Q: The target is EthD, an ethyl tert-butyl ether degradation protein from Acetobacteraceae: MLTRTAIYEGTIQDGREDEFFRRVRDELMPIWRDFPGLLSMRVQRRVSADTSARPIPMILEMDFANQAAIDALSSSPVRERAHAATLEVMKLFDGDFYHLVSEAL

The starting design is a 70-residue minibinder: MSEKERRKEELYQKAKRSAEEYYRADLKKNGLEDNPETRKMFKKIFKEYIAFYAPDAGEDREELLRRVDQ

Co-folded model of the target and the binder:
Amino acid sequence: MLTRTAIYEGTIQDGREDEFFRRVRDELMPIWRDFPGLLSMRVQRRVSADTSARPIPMILEMDFANQAAIDALSSSPVRERAHAATLEVMKLFDGDFYHLVSEAL
Amino acid sequence: MSEKERRKEELYQKAKRSAEEYYRADLKKNGLEDNPETRKMFKKIFKEYIAFYAPDAGEDREELLRRVDQ
């Protein structure tokens, strides 16, 4: 089992944090749950961080059986629908996101 | 050009086309003009498409993101 983690590094528009997470929950998470091959998902809102930490308000974790399942997602039609919805919500977010893939020890 | 470099270039151009399509539609939807202020939005959209299409290519991802800023 592999976990694909998306790190959202940046700043949510001032005064719009609750709106941002409401839209993630209501508009994005339902689409993400339909991703082919997804075994489980965790979307996490930052509560606190060390002063030296980079500004990461949200972390998304998605579990897949193997790398082939992750690769198949990149070619799926549902991923394109998810992207348009993501762009709309990310108008509230000034930053970037990037991924890493990991396995449990 | 190696196969890896060809795929990287194809990804960059695909991301650019997708970003331009979304950007133009969004400008029209909101009644906005293409100007330096709205062009900052294009660069953000472009980077998001790169991150969306190349999730597992951390090295390539950073290179492509730098290329957008040029």

Where do they meet?

A: On a target surface combining helical residues, including Arg79, His83, Leu87, Glu88 and Lys91, with strand residues, including Arg4, Asp96 and Phe97. The binder contacts it from three helices. All structures and binding changes here come from computation, not measurement. Each mutant is compared with the parent sequence, meaning the best binder so far.

Q: What does p.Lys44Leu + p.Glu48Asp do to binding?

A: It weakens predicted binding, so the parent sequence stays. In the binder's second helix, Lys44 hydrogen-bonds to the backbone of target Met90 and Phe93, while Glu48 rests against target Leu87 and Phe97. Leucine cannot make those bonds and aspartate has less reach, but the mutant has no reliable pose to confirm either explanation.

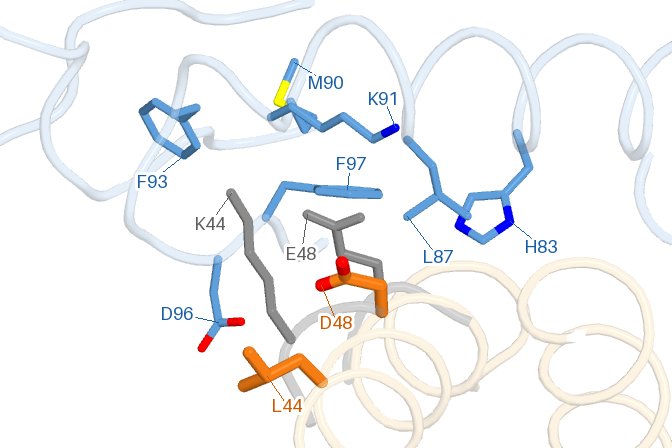
Binder edits p.Lys44Leu + p.Glu48Asp near target Leu87, Met90, Phe93 and Phe97, with old side chains gray, new ones orange and target residues blue. Each close-up shows one of several predicted models, with close polar atoms joined by dashes; the text counts only contacts that most of the models share.

Q: Up, down or flat: how does p.Gln13Glu + p.Glu48Phe + p.Ala51Lys affect binding?

A: Sharply up in the prediction, and this becomes the parent sequence. Phe48 keeps glutamate's contacts with target Leu87 and Phe97 and adds Met90, plausibly suiting that greasy patch better than a charge. Lys51 still touches target Phe97, as alanine does, and adds a salt bridge to Asp96. Binder position 13 stays off the interface, and Lys44 loses its bond to target Met90. No single edit can claim the gain.

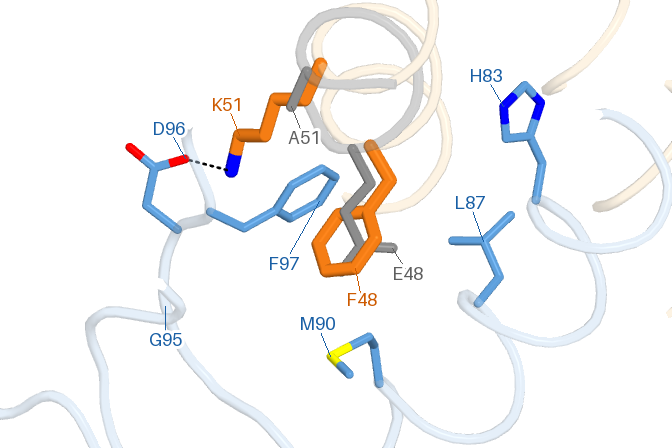
Binder edits p.Glu48Phe + p.Ala51Lys near target Leu87, Met90, Asp96 and Phe97.

Q: Is the binder worse after p.Glu21Arg + p.Ile50Val + p.Phe52Glu?

A: No, it is predicted to bind better, and all three edits carry forward. Binder positions 21 and 50 make no lasting contact. Glu52 gives up phenylalanine's packing against target Thr86 and Leu87 but gains a salt bridge to Arg79 and a hydrogen bond to His83. Binder Phe48 now reaches target His83 and Thr86, and binder Ile45 meets Leu87, so the neighbours may cover the vacated surface.

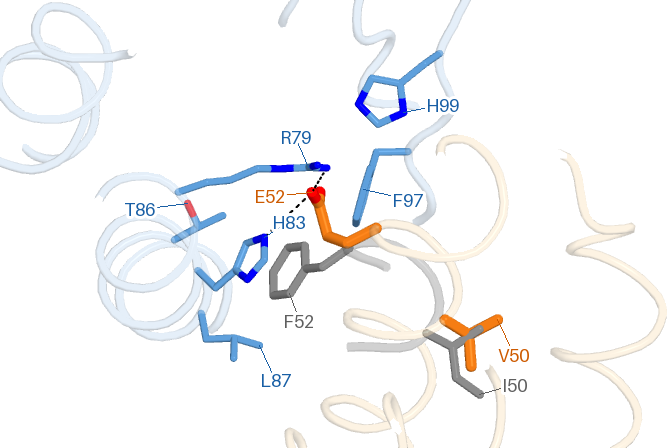
Binder edits p.Ile50Val + p.Phe52Glu near target Arg79, His83, Thr86 and Leu87.

Q: Is p.Tyr22Met + p.Phe48Tyr + p.Glu52Ile a favourable change?

A: No, it is computed to be unfavourable and is dropped. Met22, in the binder's first helix, still packs against the target but lacks tyrosine's hydrogen bond to Glu88. Ile52 cannot form the salt bridge to target Arg79. Tyr48 keeps its packing and adds a hydrogen bond to target His83, apparently too little compensation.

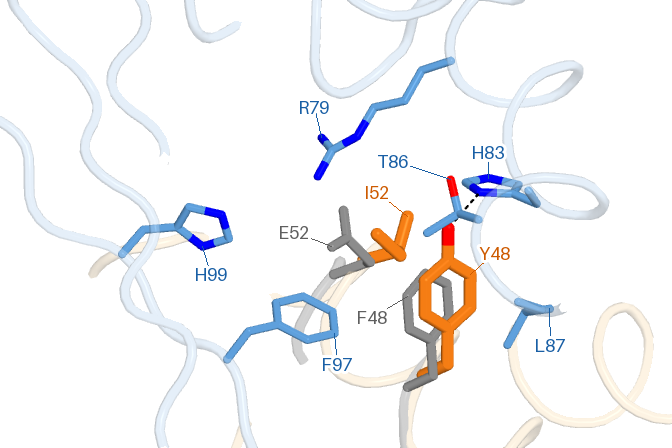
Binder edits p.Phe48Tyr + p.Glu52Ile near target Arg79, His83, Leu87 and Phe97.

Q: Would p.Pro55Asp + p.Leu64Tyr tighten or loosen the grip?

A: Tighten it, as modelled, making this the parent sequence. The contacts don't explain why: neither position steadily touches the target before or after. Binder Lys51 shifts its packing from target Phe97 to Asp96, Glu52 loses a backbone hydrogen bond to target Arg79, and Asp56 loses a salt bridge to target Arg4. Replacing proline might steady the second helix, but that is conjecture.

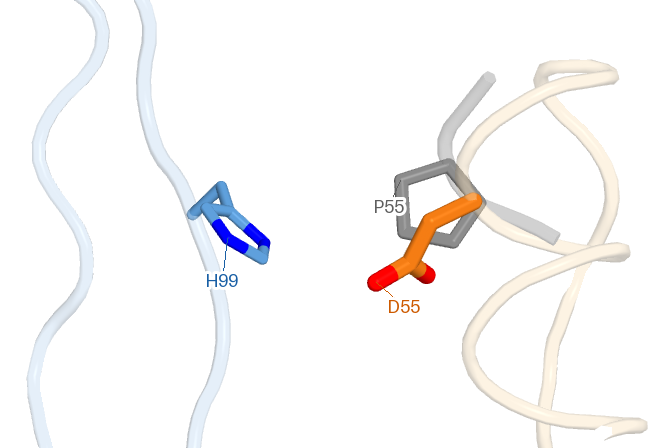
Binder edit p.Pro55Asp near target His99.

Q: What happens to binding with p.Phe48Tyr + p.Asp56Phe?

A: Predicted binding weakens greatly, so neither edit stays. Tyr48 again adds a hydrogen bond to target His83. Phe56 spreads across target Arg4, Ile70, Leu73, Ser74 and Arg79, but sacrifices aspartate's salt bridge to Arg79. Broader packing may be a poor exchange for that charge pair, though the tyrosine could also be costly.

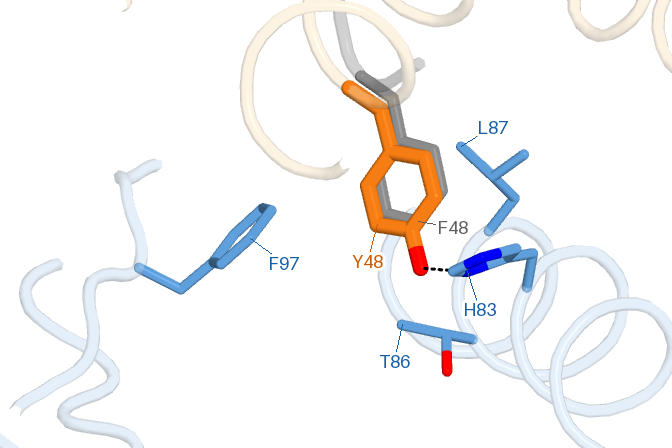
Binder edit p.Phe48Tyr among target His83, Thr86, Leu87 and Phe97.

Q: Does p.Asp26Tyr + p.Lys29Arg + p.Ala51Ser, or rather p.Lys51Ser on the current parent sequence, send binding up, down or nowhere?

A: Far down, by prediction, and it is discarded. Tyr26 merely leans on target Lys91, where aspartate forms a salt bridge, and Ser51 loses lysine's bridge to target Asp96. Arg29 preserves lysine's pairing with target Glu88, so the two broken bridges are the likelier cause.

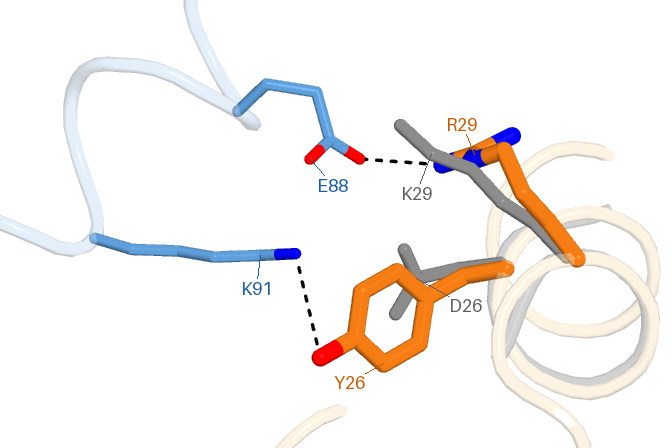
Binder edits p.Asp26Tyr + p.Lys29Arg beside target Glu88 and Lys91.

Q: Does p.Asp26Glu + p.Asn30His + p.Arg61Leu make a worse binder than the parent sequence?

A: Yes, much worse in the model, so it is set aside. Glu26 keeps the bridge to target Lys91, and His30 loses only a glancing touch there. Leu61, in the binder's third helix, gives up both arginine's salt bridge to target Asp96 and its hydrogen bond to the Phe97 backbone. That looks like the main loss, even though binder Lys51 picks up a bond to the same backbone.

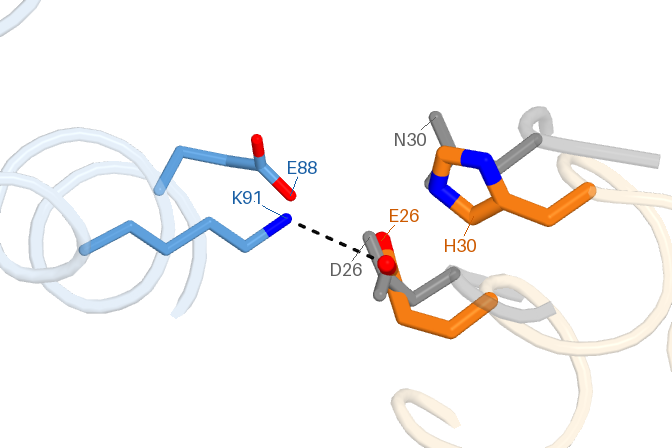
Binder edits p.Asp26Glu + p.Asn30His beside target Glu88 and Lys91.

Q: Does p.Phe48Gln + p.Asp56Val count as favourable?

A: No, it is predicted to be strongly unfavourable and goes no further. Phe48 covers target His83, Thr86, Leu87 and Phe97, whereas glutamine reaches only Leu87. Val56 just grazes target Ser74 and Arg79, with no salt bridge. The mutant probably suffers from losing both nonpolar cover and a charge pair.

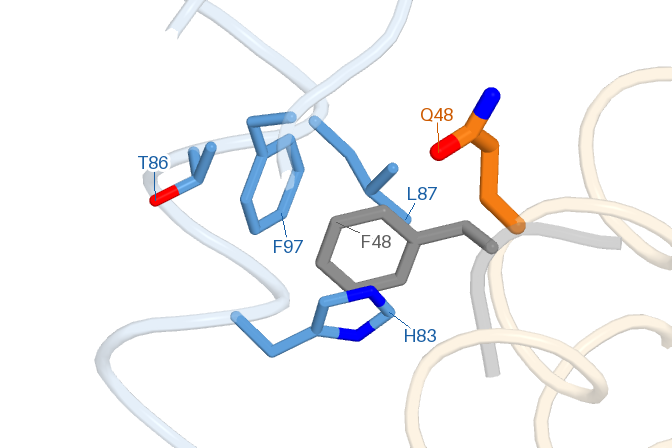
Binder edit p.Phe48Gln among target His83, Thr86, Leu87 and Phe97.

Q: Is the grip tighter or looser with p.Lys29Glu + p.Tyr53Leu + p.Asp55Ser?

A: Looser, as computed, and the parent sequence stands. Ser55 gains hydrogen bonds to target Arg4 and His99, and binder Asp56 regains its bridge to Arg4. Leu53, like tyrosine, only brushes target His83. But Glu29 loses the salt bridge to target Glu88, and that charge reversal may outweigh the additions.

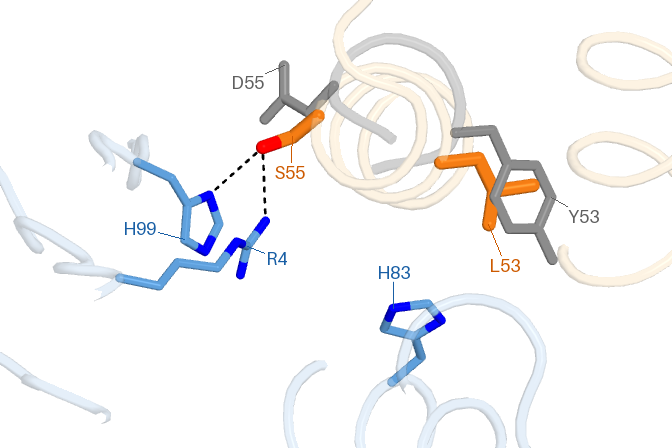
Binder edits p.Tyr53Leu + p.Asp55Ser near target Arg4, His83 and His99.

Q: What is the effect of p.Tyr22Leu + p.Asp56Glu + p.Arg61Met?

A: It greatly weakens predicted binding and is not kept. The parent sequence uses these positions to engage target Glu88, Arg79 and Asp96, respectively. Leucine and methionine cannot reproduce their polar bonds, although Glu56 keeps its charge. With no dependable pose, the new contacts are unknown.

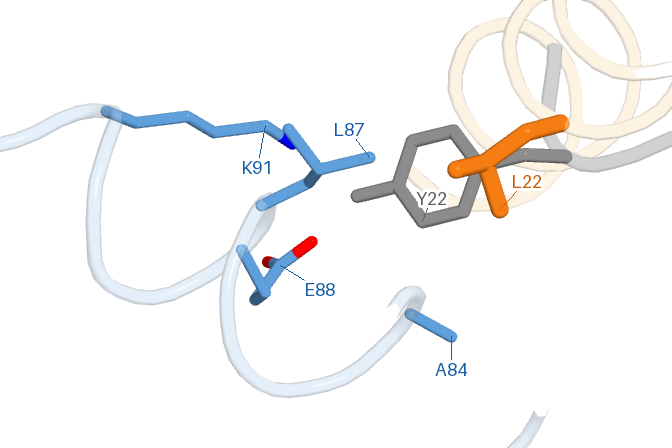
Binder edit p.Tyr22Leu near target Ala84, Leu87, Glu88 and Lys91.

Q: Up, down or flat for p.Asp26Tyr + p.Lys29Glu + p.Ala57Pro?

A: Steeply down in the prediction, leaving the parent sequence unchanged. The model cannot place this mutant with confidence. The first two edits remove the charges that pair with target Lys91 and Glu88. Binder Ala57 has no steady contact, but proline there might distort the helix.

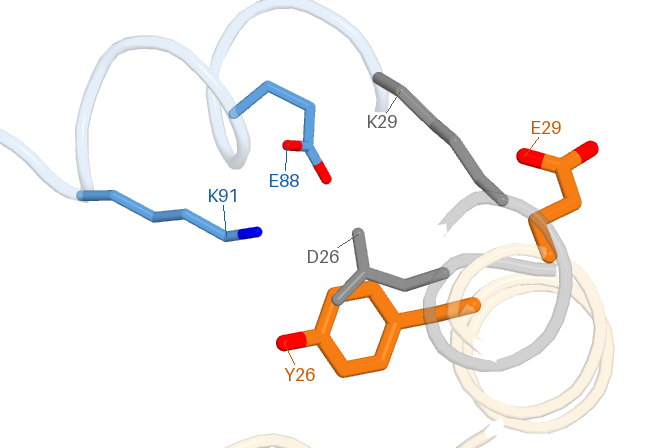
Binder edits p.Asp26Tyr + p.Lys29Glu beside target Glu88 and Lys91.

Q: Is the binder worse with p.Lys29Arg + p.Glu52Tyr?

A: Yes, it is expected to bind far worse, and both edits are dropped. Tyr52 gains hydrogen bonds to target Asp96 and the Phe97 backbone but loses glutamate's bridge to Arg79. Arg29 still pairs with target Glu88, yet also brings its positive charge close to Lys91. Either change could be responsible.

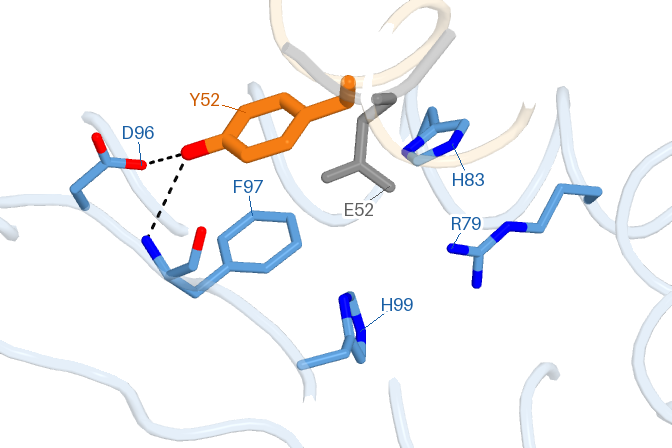
Binder edit p.Glu52Tyr near target Arg79, His83, Asp96 and Phe97.

Q: Would p.Tyr49Val + p.Asp55Glu + p.Arg61Gln be favourable?

A: No, the model finds it very unfavourable, so it is not adopted. Glu55 gains a salt bridge to target Arg4 and a hydrogen bond to His99. However, Val49 loses tyrosine's packing against target His83 and Leu87, Gln61 loses arginine's hold on target Asp96 and Phe97, and binder Tyr22 no longer bonds to Glu88. Those losses seem to dominate.

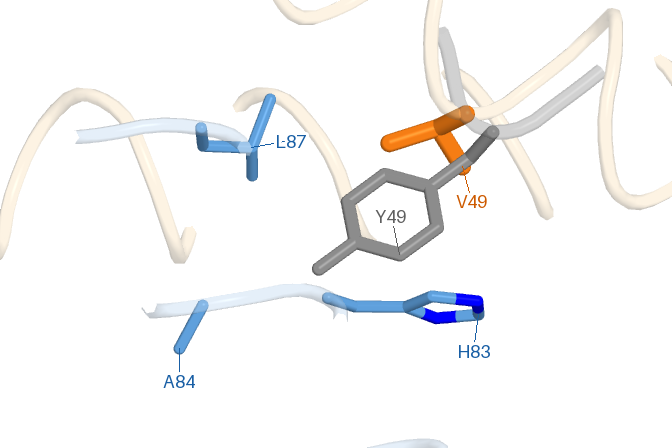
Binder edit p.Tyr49Val near target His83, Ala84 and Leu87.

Q: Would p.Asn30Tyr + p.Phe48Leu + p.Tyr49Leu tighten or loosen the hold?

A: Loosen it considerably, by prediction, so the parent sequence remains. Leu48 touches target Leu87, Met90 and Phe97 but leaves His83 and Thr86, while Leu49 only skims His83. Tyr30 gains a hydrogen bond to target Glu88 as binder Tyr22 loses its own. Leucine appears to cover this helix less well than the aromatic rings.

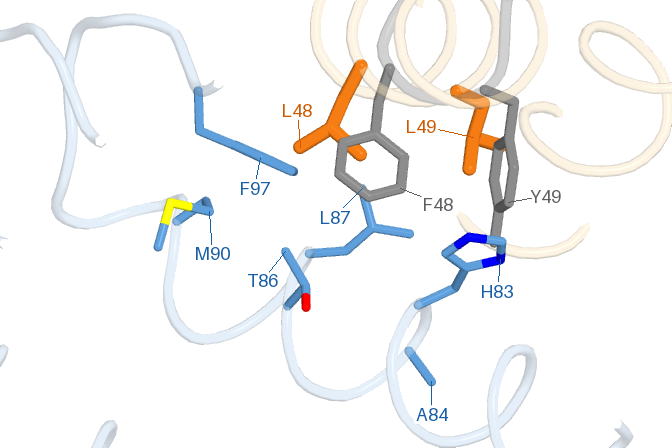
Binder edits p.Phe48Leu + p.Tyr49Leu near target His83, Thr86, Leu87, Met90 and Phe97.

Q: What does p.Tyr22Ile + p.Asn30Phe do to binding?

A: It weakens predicted binding substantially and is discarded. Ile22 keeps contact with target Leu87 but loses tyrosine's packing against Ala84 and its hydrogen bond to Glu88. Phe30, like asparagine, hardly meets target Lys91, so position 22 is the likelier cause.

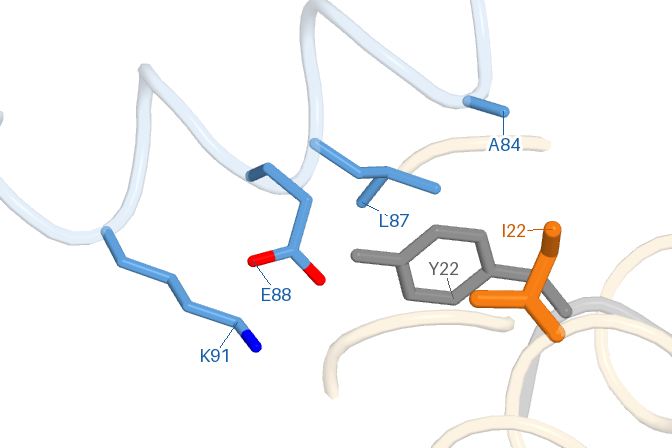
Binder edit p.Tyr22Ile near target Ala84, Leu87 and Glu88.

Q: Which design comes out best?

A: The one carrying p.Gln13Glu + p.Glu21Arg + p.Glu48Phe + p.Ile50Val + p.Ala51Lys + p.Phe52Glu + p.Pro55Asp + p.Leu64Tyr. It has a confidently modelled interface and far better predicted binding than the start.

Its sequence is: MSEKERRKEELYEKAKRSAERYYRADLKKNGLEDNPETRKMFKKIFKFYVKEYADDAGEDREEYLRRVDQ

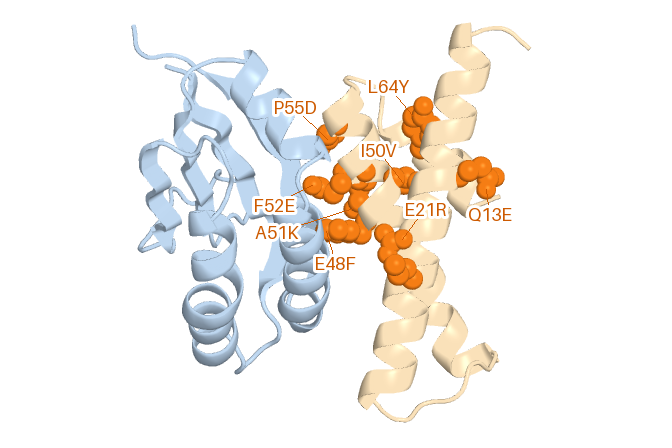
The whole final complex, with the target pale blue, the binder pale orange and side chains that differ from the start as orange spheres.

Q: What does this target want from a binder?

A: The predictions favour an aromatic centre ringed by complementary charges, though combined edits leave each residue's share uncertain. Binder Phe48 and Tyr49, helped by Ile45, cover the target patch around His83 and Leu87, with Phe48 extending to Phe97. Binder Tyr22 packs against Leu87 and hydrogen-bonds to Glu88.

Around them, the favoured pairs are binder Asp26 with target Lys91, Lys29 with target Glu88, Lys51 and Arg61 with target Asp96, and Glu52 and Asp56 with target Arg79.

The predictions argue against shrinking those aromatic residues, or neutralising or reversing those charges, even in return for extra packing or hydrogen bonds. Similar side chains are no guarantee either: every mutant containing Tyr48 or Arg29 falls short of its parent sequence.